Review of minibinder variants against a glycerophosphodiester phosphodiesterase family protein

A phenylalanine projects from a helix beside two largely hydrophobic strands at the binding site of this target, a glycerophosphodiester phosphodiesterase family protein from Actinomycetes. The binder is a 65-residue miniprotein. All structures and effects on binding described here are computed predictions, not laboratory measurements.

Target sequence: MSRRRTADDYEFFDAPFAAMAHRGGWDALVPARFENSLLAFEHAVNDLGYRYVETDVHATADGVLVALHDTRLDRVTDMHGAVAGLPWRVVRRARIGGSEPVPTMDEVFEALPNTRINIDIKESGAIGLFTIRGVGVV

Starting binder: LPPELWRVVVIIYDKDGNETIEEYEFPAGEPYEITIKVKEDTVKLVIRIYNPKGRLRQEIIINIH

Co-folded model of the target and the binder:
Amino acid sequence: MSRRRTADDYEFFDAPFAAMAHRGGWDALVPARFENSLLAFEHAVNDLGYRYVETDVHATADGVLVALHDTRLDRVTDMHGAVAGLPWRVVRRARIGGSEPVPTMDEVFEALPNTRINIDIKESGAIGLFTIRGVGVV
Amino acid sequence: LPPELWRVVVIIYDKDGNETIEEYEFPAGEPYEITIKVKEDTVKLVIRIYNPKGRLRQEIIINIH
Repeated sequence: MSRRRTADDYEFFDAPFAAMAHRGGWDALVPARFENSLLAFEHAVNDLGYRYVETDVHATADGVLVALHDTRLDRVTDMHGAVAGLPWRVVRRARIGGSEPVPTMDEVFEALPNTRINIDIKESGAIGLFTIRGVGVV
Repeated sequence: LPPELWRVVVIIYDKDGNETIEEYEFPAGEPYEITIKVKEDTVKLVIRIYNPKGRLRQEIIINIH
């Protein structure tokens, strides 16, 4: 069974002075209300040429890691409540900017191959395990 | 033929400046899952994902304040 390989078709990760897309960045097409959404991350990398992104992480009550800056859903989503007090099945219903789901960190890593991703955890006591899932594409 | 292997290198930094390095291999085309214990004294994680040719394909940097 032959396996299709992607040739070396990507750029190197490190440019020491490369700009970082903070919470996925924003512009006129994908404004700041979409912070930390896959829409923002994918626009930064695919349309604006960023290779380096920043995001923020919180854990749901049942341990799912999600991209969100605040401890609460209230500011950027249509839902209320602290992420640490809600299970993932509830958090996944929230919509960033009125339309975009709150991504899991697995979804962020999968959406941004060939990137450097910086994560600051400011309220660290809630995260005792960090799990990374993916599929190594050939 | 042996499968082509992806490598994941996890570097764990503590508050005293000590480094712990964990290495994992997984076959290309198969799902993987890596769980890293974050201790109270952990201040940084660096996760580097290399393809079977040894080229860095993703880097994840986690700063814990």

The phenylalanine is target Phe109. The binder's fifth strand pairs with the target backbone from Asn114 to Ile121, and its third strand and flanking loops pair with Gly128 to Gly136. All mutations are in the binder, and residues numbered above 100 are the target's. Each candidate is built on and compared with the reference, the best design so far.

1. E4L changes a loop glutamate with no steady target contact, and Y32F changes a third-strand tyrosine lying against Arg133, Gly134 and Val135. Predicted affinity is about the same, so the starting design remains the reference. Leu4 grazes Val138, while Phe32 keeps the backbone hydrogen bond to Gly134 but loses Val135. The tyrosine hydroxyl appears dispensable in this combination.

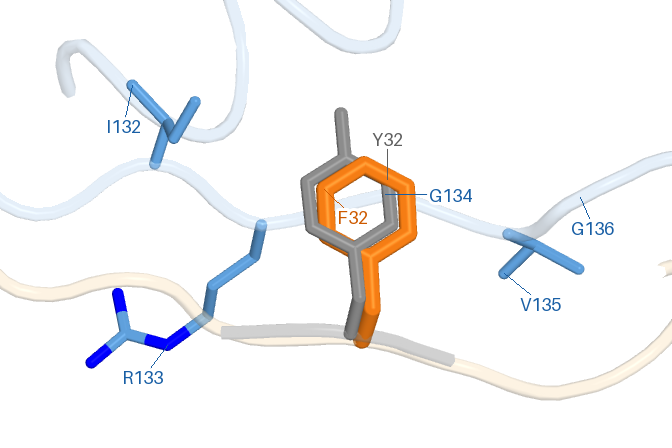
Y32F is shown with the old side chain in gray, the new one in orange and target Ile132 through Gly136 in blue. Each close-up shows one of several predicted models, with close polar atoms joined by dashes; only those that persist from model to model count as bonds in the text.

2. G29R replaces a loop glycine whose backbone hydrogen-bonds to Gly136. The mutation is predicted to be harmless but brings no gain, and it is set aside. Arg29 loses that bond and only brushes Val135, Gly136 and Val138. New contacts between binder His65 and Asp120 may compensate.

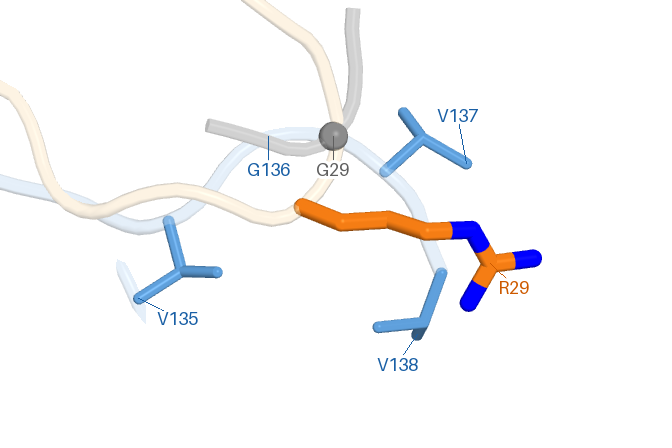
G29R is shown beside target Val135 through Val138.

3. E33R reverses the charge of a third-strand glutamate that rests on Thr131 and forms a salt bridge with Arg133. Predicted binding hardly changes, and the reference stands. Arg33 still contacts both residues, although it puts like charges close together, which suggests that the salt bridge contributes little.

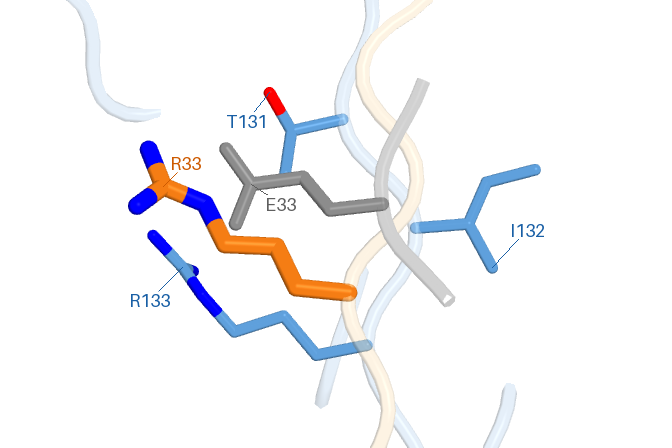
E33R is shown with target Thr131, Ile132 and Arg133.

4. I36W enlarges a third-strand isoleucine that shares a backbone hydrogen bond with Phe130. The change is computed to be neutral and is not kept. Trp36 retains the bond and lays its ring against Phe130 and Ile132, while binder Ala28 loses Val138. There seems to be room for bulk here, but no net reward.

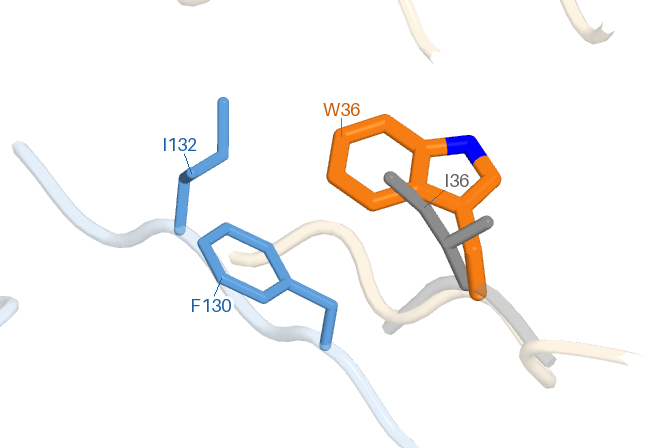
I36W is shown next to target Phe130 and Ile132.

5. I60M alters the fifth-strand isoleucine that sits against Phe109. Predicted affinity falls, so Ile60 stays. Met60 reaches Ile119 as well as Phe109, and lost contact therefore does not explain the result. A flexible methionine may support the strand less well than a beta-branched isoleucine.

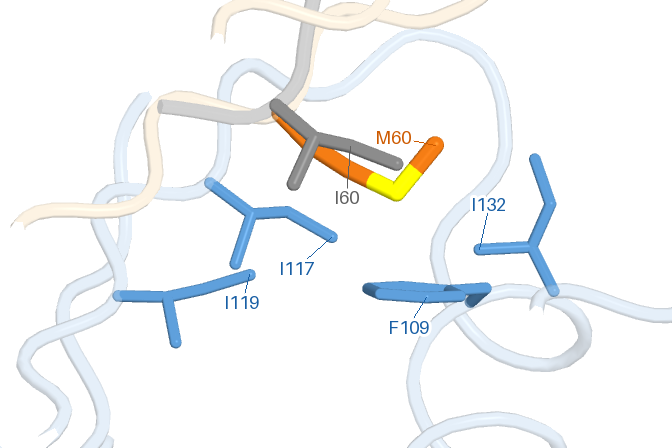
I60M is shown among target Phe109, Ile117, Ile119 and Ile132.

6. I49K puts a charge on the fourth strand, replacing an isoleucine that has no consistent contact with the target. Predicted binding is stronger, and this candidate becomes the reference. Lys49 only skims Phe109 and Ile132, too little to explain the gain. One possibility is that a partly exposed position suits lysine, whose charged tip can reach water.

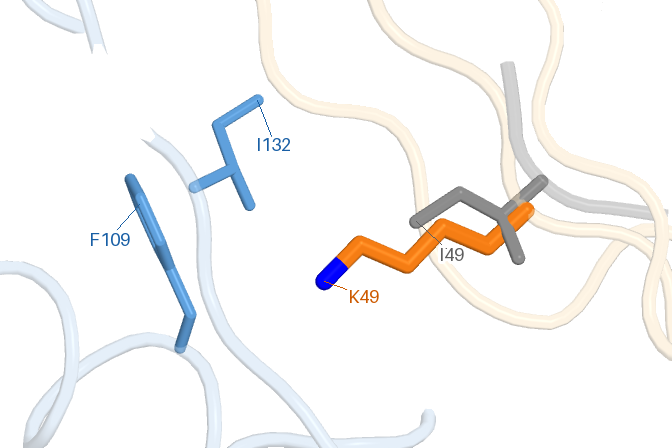
I49K is shown with target Phe109 and Ile132.

7. R55E reverses a loop arginine that, in the new reference, forms a salt bridge with target Asp9. Predicted affinity holds level, and Arg55 is retained. Glu55 makes no lasting contact with the target, so this ion pair also appears to matter little.

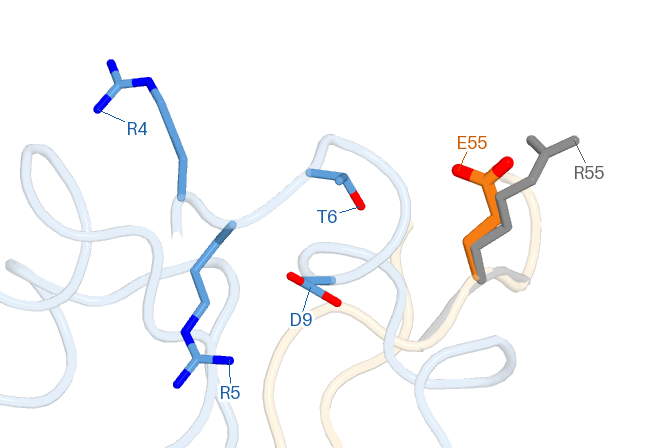
R55E is shown near target Arg4, Arg5, Thr6 and Asp9.

8. K37P replaces a lysine lying on Leu129 at the end of the third strand, and E40D shortens a loop glutamate with no steady target contact. Together they are predicted to be helpful, and both enter the reference. Pro37 lightly touches Gly128 and Leu129, Asp40 remains unengaged, and binder Gln58 gains contact with Phe109. Proline may stiffen the exit from the strand, but neither mutation is tested alone.

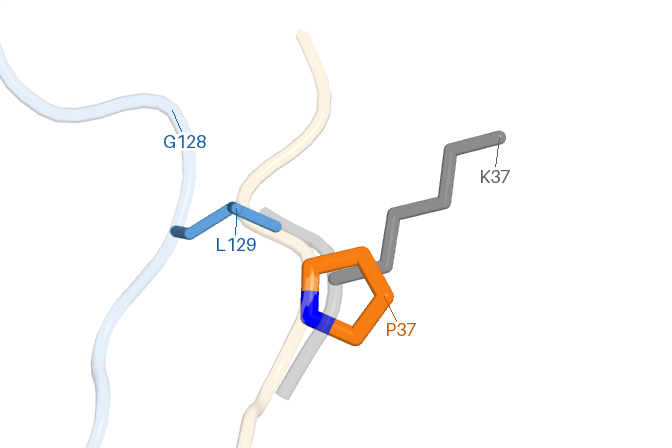
K37P is shown beside target Gly128 and Leu129.

9. T35H changes a third-strand threonine that contacts Leu129 and hydrogen-bonds to Thr131. The substitution is computed to be unfavorable and is dropped. His35 preserves both interactions, but nearby binder residues lose packing: Pro31 with Val135, Tyr32 with Arg133, and Glu33 with Thr131. The larger ring probably disturbs the fit of the paired strands.

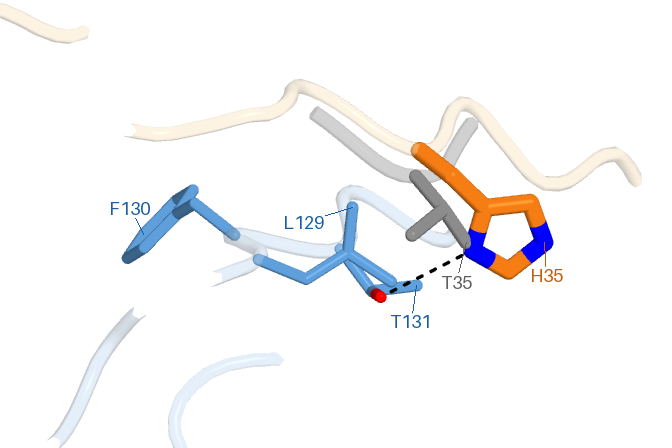
T35H is shown with target Leu129, Phe130 and Thr131.

10. A28L enlarges a loop alanine touching Val138, while I60S puts a small polar residue in place of the isoleucine on Phe109. Predicted affinity decreases sharply, and neither is kept. Leu28 reaches both Val137 and Val138, but Ser60 makes only glancing contact with Phe109, Ile117 and Ile119. Lost hydrophobic packing at position 60 is the likely cause, though a cost from Leu28 cannot be excluded.

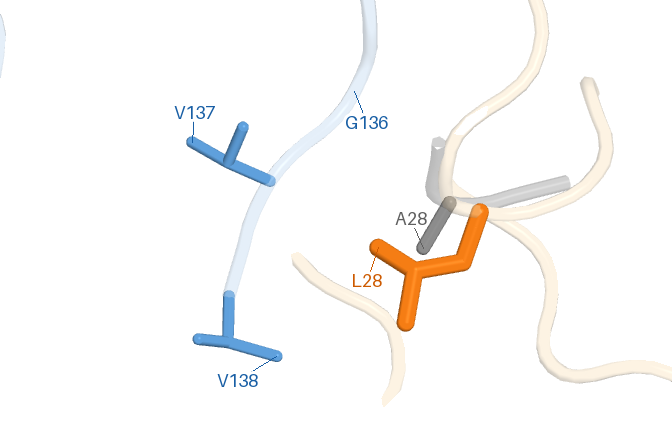
A28L is shown alongside target Gly136, Val137 and Val138.

11. I34F replaces a third-strand isoleucine that meets Ile132 through both its side chain and a backbone hydrogen bond. Predicted binding is weaker, leaving the reference unchanged. Phe34 keeps both interactions, but binder Leu45 loses Phe130, Trp6 loses its hydrogen bond to Val137, and Arg57 loses its salt bridge to target Asp8. Fitting the ring may displace other parts of the binder.

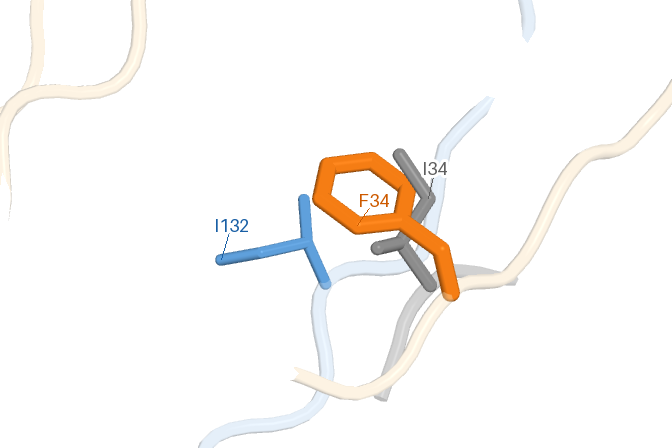
I34F is shown with target Ile132.

12. I61L changes a fifth-strand isoleucine that leans on Arg116 and pairs with the backbone of Ile117 and Ile119. It is predicted to be harmless, without improving on the reference, and is not adopted. Leu61 keeps the pairing and contacts Asn118 instead, suggesting that the backbone matters more here than side-chain shape. Binder Arg57 again loses target Asp8, so that loss alone is unlikely to explain candidate 11.

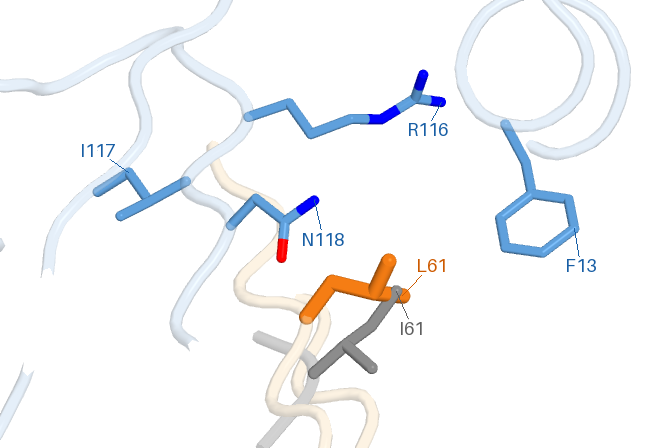
I61L is shown with target Phe13, Arg116, Ile117 and Asn118.

13. E33Q neutralizes the glutamate paired with Arg133, and I60W places a large aromatic residue where isoleucine meets Phe109. The pair is predicted to be very harmful and is discarded. Gln33 hydrogen-bonds to Arg133. Trp60 contacts Phe109, Ile117 and Ile132, while binder Gln58 and Ile34 lose their packing against Phe109 and Ile132, respectively. Since position 33 tolerates even charge reversal, crowding by tryptophan is the likelier cause, although it is not isolated.

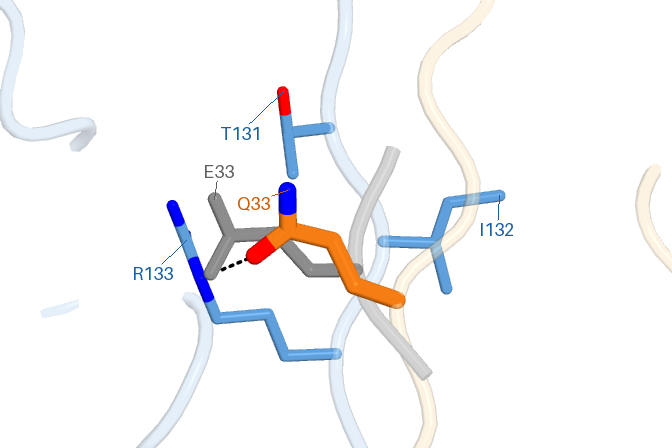
E33Q is shown beside target Thr131, Ile132 and Arg133.

14. E4L returns at the unengaged loop glutamate, now with R57K and I62V in the fifth strand. Binder Arg57 bonds to target Asp8 and Asn114, and Ile62 nestles among Ile119, Ile121 and Phe130. Predicted affinity rises, and all three mutations join the reference. Leu4 rests on Val138, while Lys57 keeps a hydrogen bond to Asn114 but loses the backbone pairing and salt bridge. Val62 keeps the same neighbors, and binder Ile36 gains packing against Phe130. A better hydrophobic fit is plausible, but no single mutation can be credited, and E4L brings no gain alongside Y32F in candidate 1.

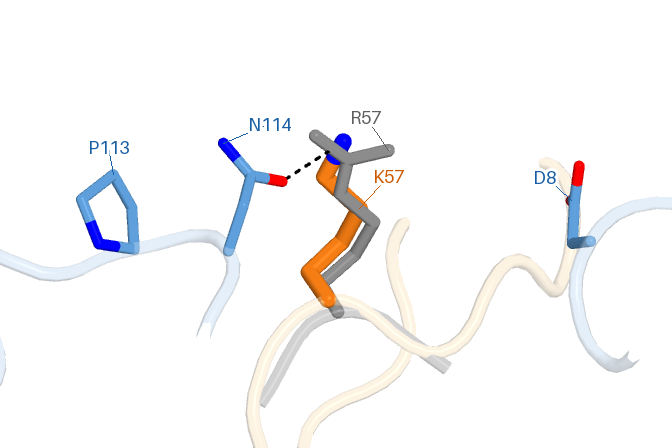
R57K is shown with target Asp8, Pro113 and Asn114.

15. E59T replaces a fifth-strand glutamate that lies against target Phe12 and Phe13 and forms a salt bridge with Arg116. Predicted binding is essentially unchanged, so Glu59 stays. Thr59 gives up those interactions but packs against Arg116 and preserves the backbone bonds to Thr115 and Ile117. Threonine's preference for strands may offset the losses.

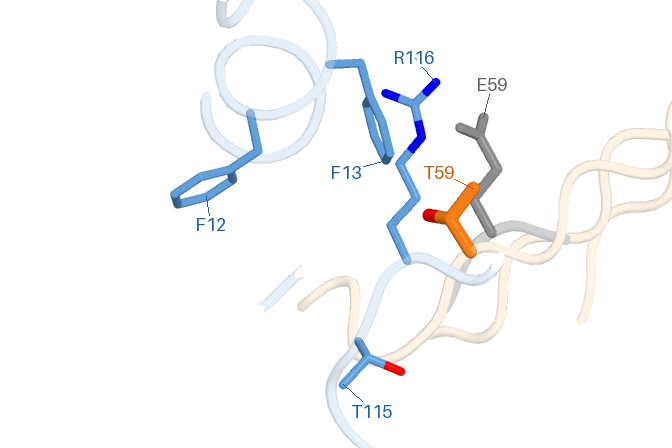
E59T is shown among target Phe12, Phe13, Thr115 and Arg116.

16. I34F is combined with Q58V and N63H in the fifth strand. In the reference, Ile34 contacts Ile132, and Asn63 pairs with the backbone of Ile119 and Ile121. Gln58 hydrogen-bonds to the backbone of Phe109 and Leu112 while touching Phe109 and Ile117. Predicted affinity falls steeply, and none is carried forward. The binder cannot be placed reliably, so its new contacts are unknown. I34F is already computed to be unfavorable alone, and valine cannot make glutamine's side-chain hydrogen bonds, but each mutation's share is unresolved.

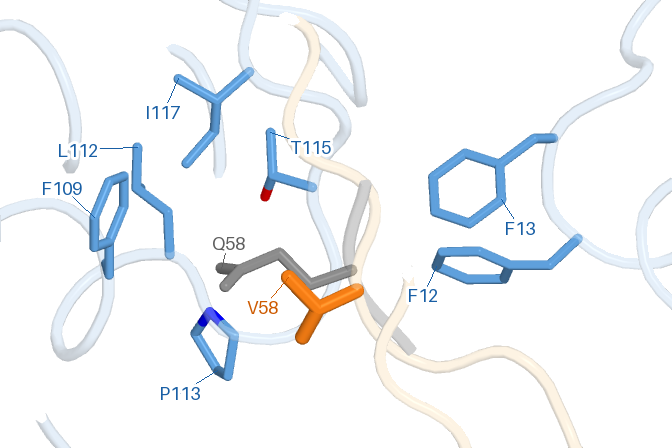
Q58V is shown with target residues including Phe109, Leu112 and Ile117.

17. E30Q neutralizes a loop glutamate at the fringe of Gly134, Val135 and Gly136, and K57S shortens the lysine bonded to Asn114. The combination is computed to be neutral, and the reference holds. Gln30 stays peripheral, while Ser57 hydrogen-bonds to Asn114 and the backbone of Pro113. Position 57 appears not to need a positive charge.

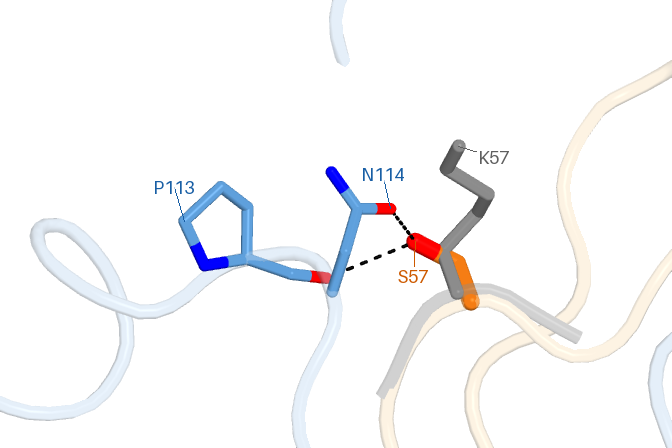
K57S is shown next to target Pro113 and Asn114.

The best design is candidate 14, which carries E4L, K37P, E40D, I49K, R57K and I62V. Its predicted binding is far stronger than that of the starting design, and its interface is modelled with confidence.

Final binder: LPPLLWRVVVIIYDKDGNETIEEYEFPAGEPYEITIPVKDDTVKLVIRKYNPKGRLKQEIIVNIH

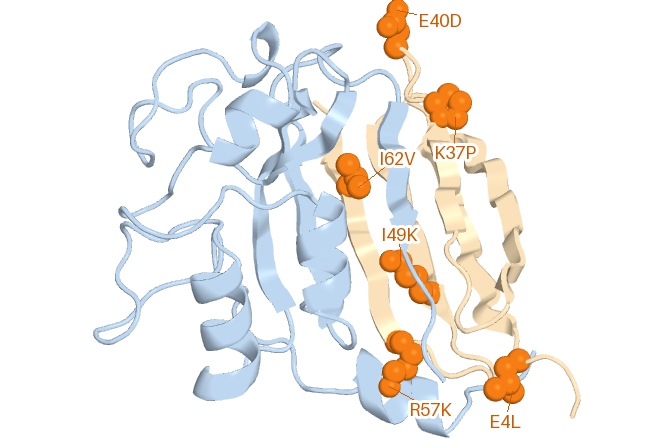
The final complex is shown with the target in pale blue, the binder in pale orange and the side chains that differ from the start as orange spheres.

The predictions favor a binder that pairs with both target strands, through the backbone of positions 32, 34, 36 and 38 on one side and 59, 61, 63 and 65 on the other. Compact, beta-branched side chains suit this interface: Ile60 against Phe109 and Ile119, Ile34 against Ile132, Thr35 beside Leu129 and Thr131, and Val62 among Ile119, Ile121 and Phe130. Gln58 supplies hydrogen bonds to the target backbone, though its value is not tested alone. Lysine is favored over isoleucine at 49, while Pro37 with Asp40, and Leu4 with Lys57 and Val62, are supported only as groups.

The salt bridges from binder positions 33, 55, 57 and 59 each appear dispensable, and positions 29, 36 and 61 tolerate the substitutions tried. The predictions argue against phenylalanine at 34, histidine at 35 and methionine at 60. On the evidence of paired mutations, they also argue against serine or tryptophan at 60, facing Phe109.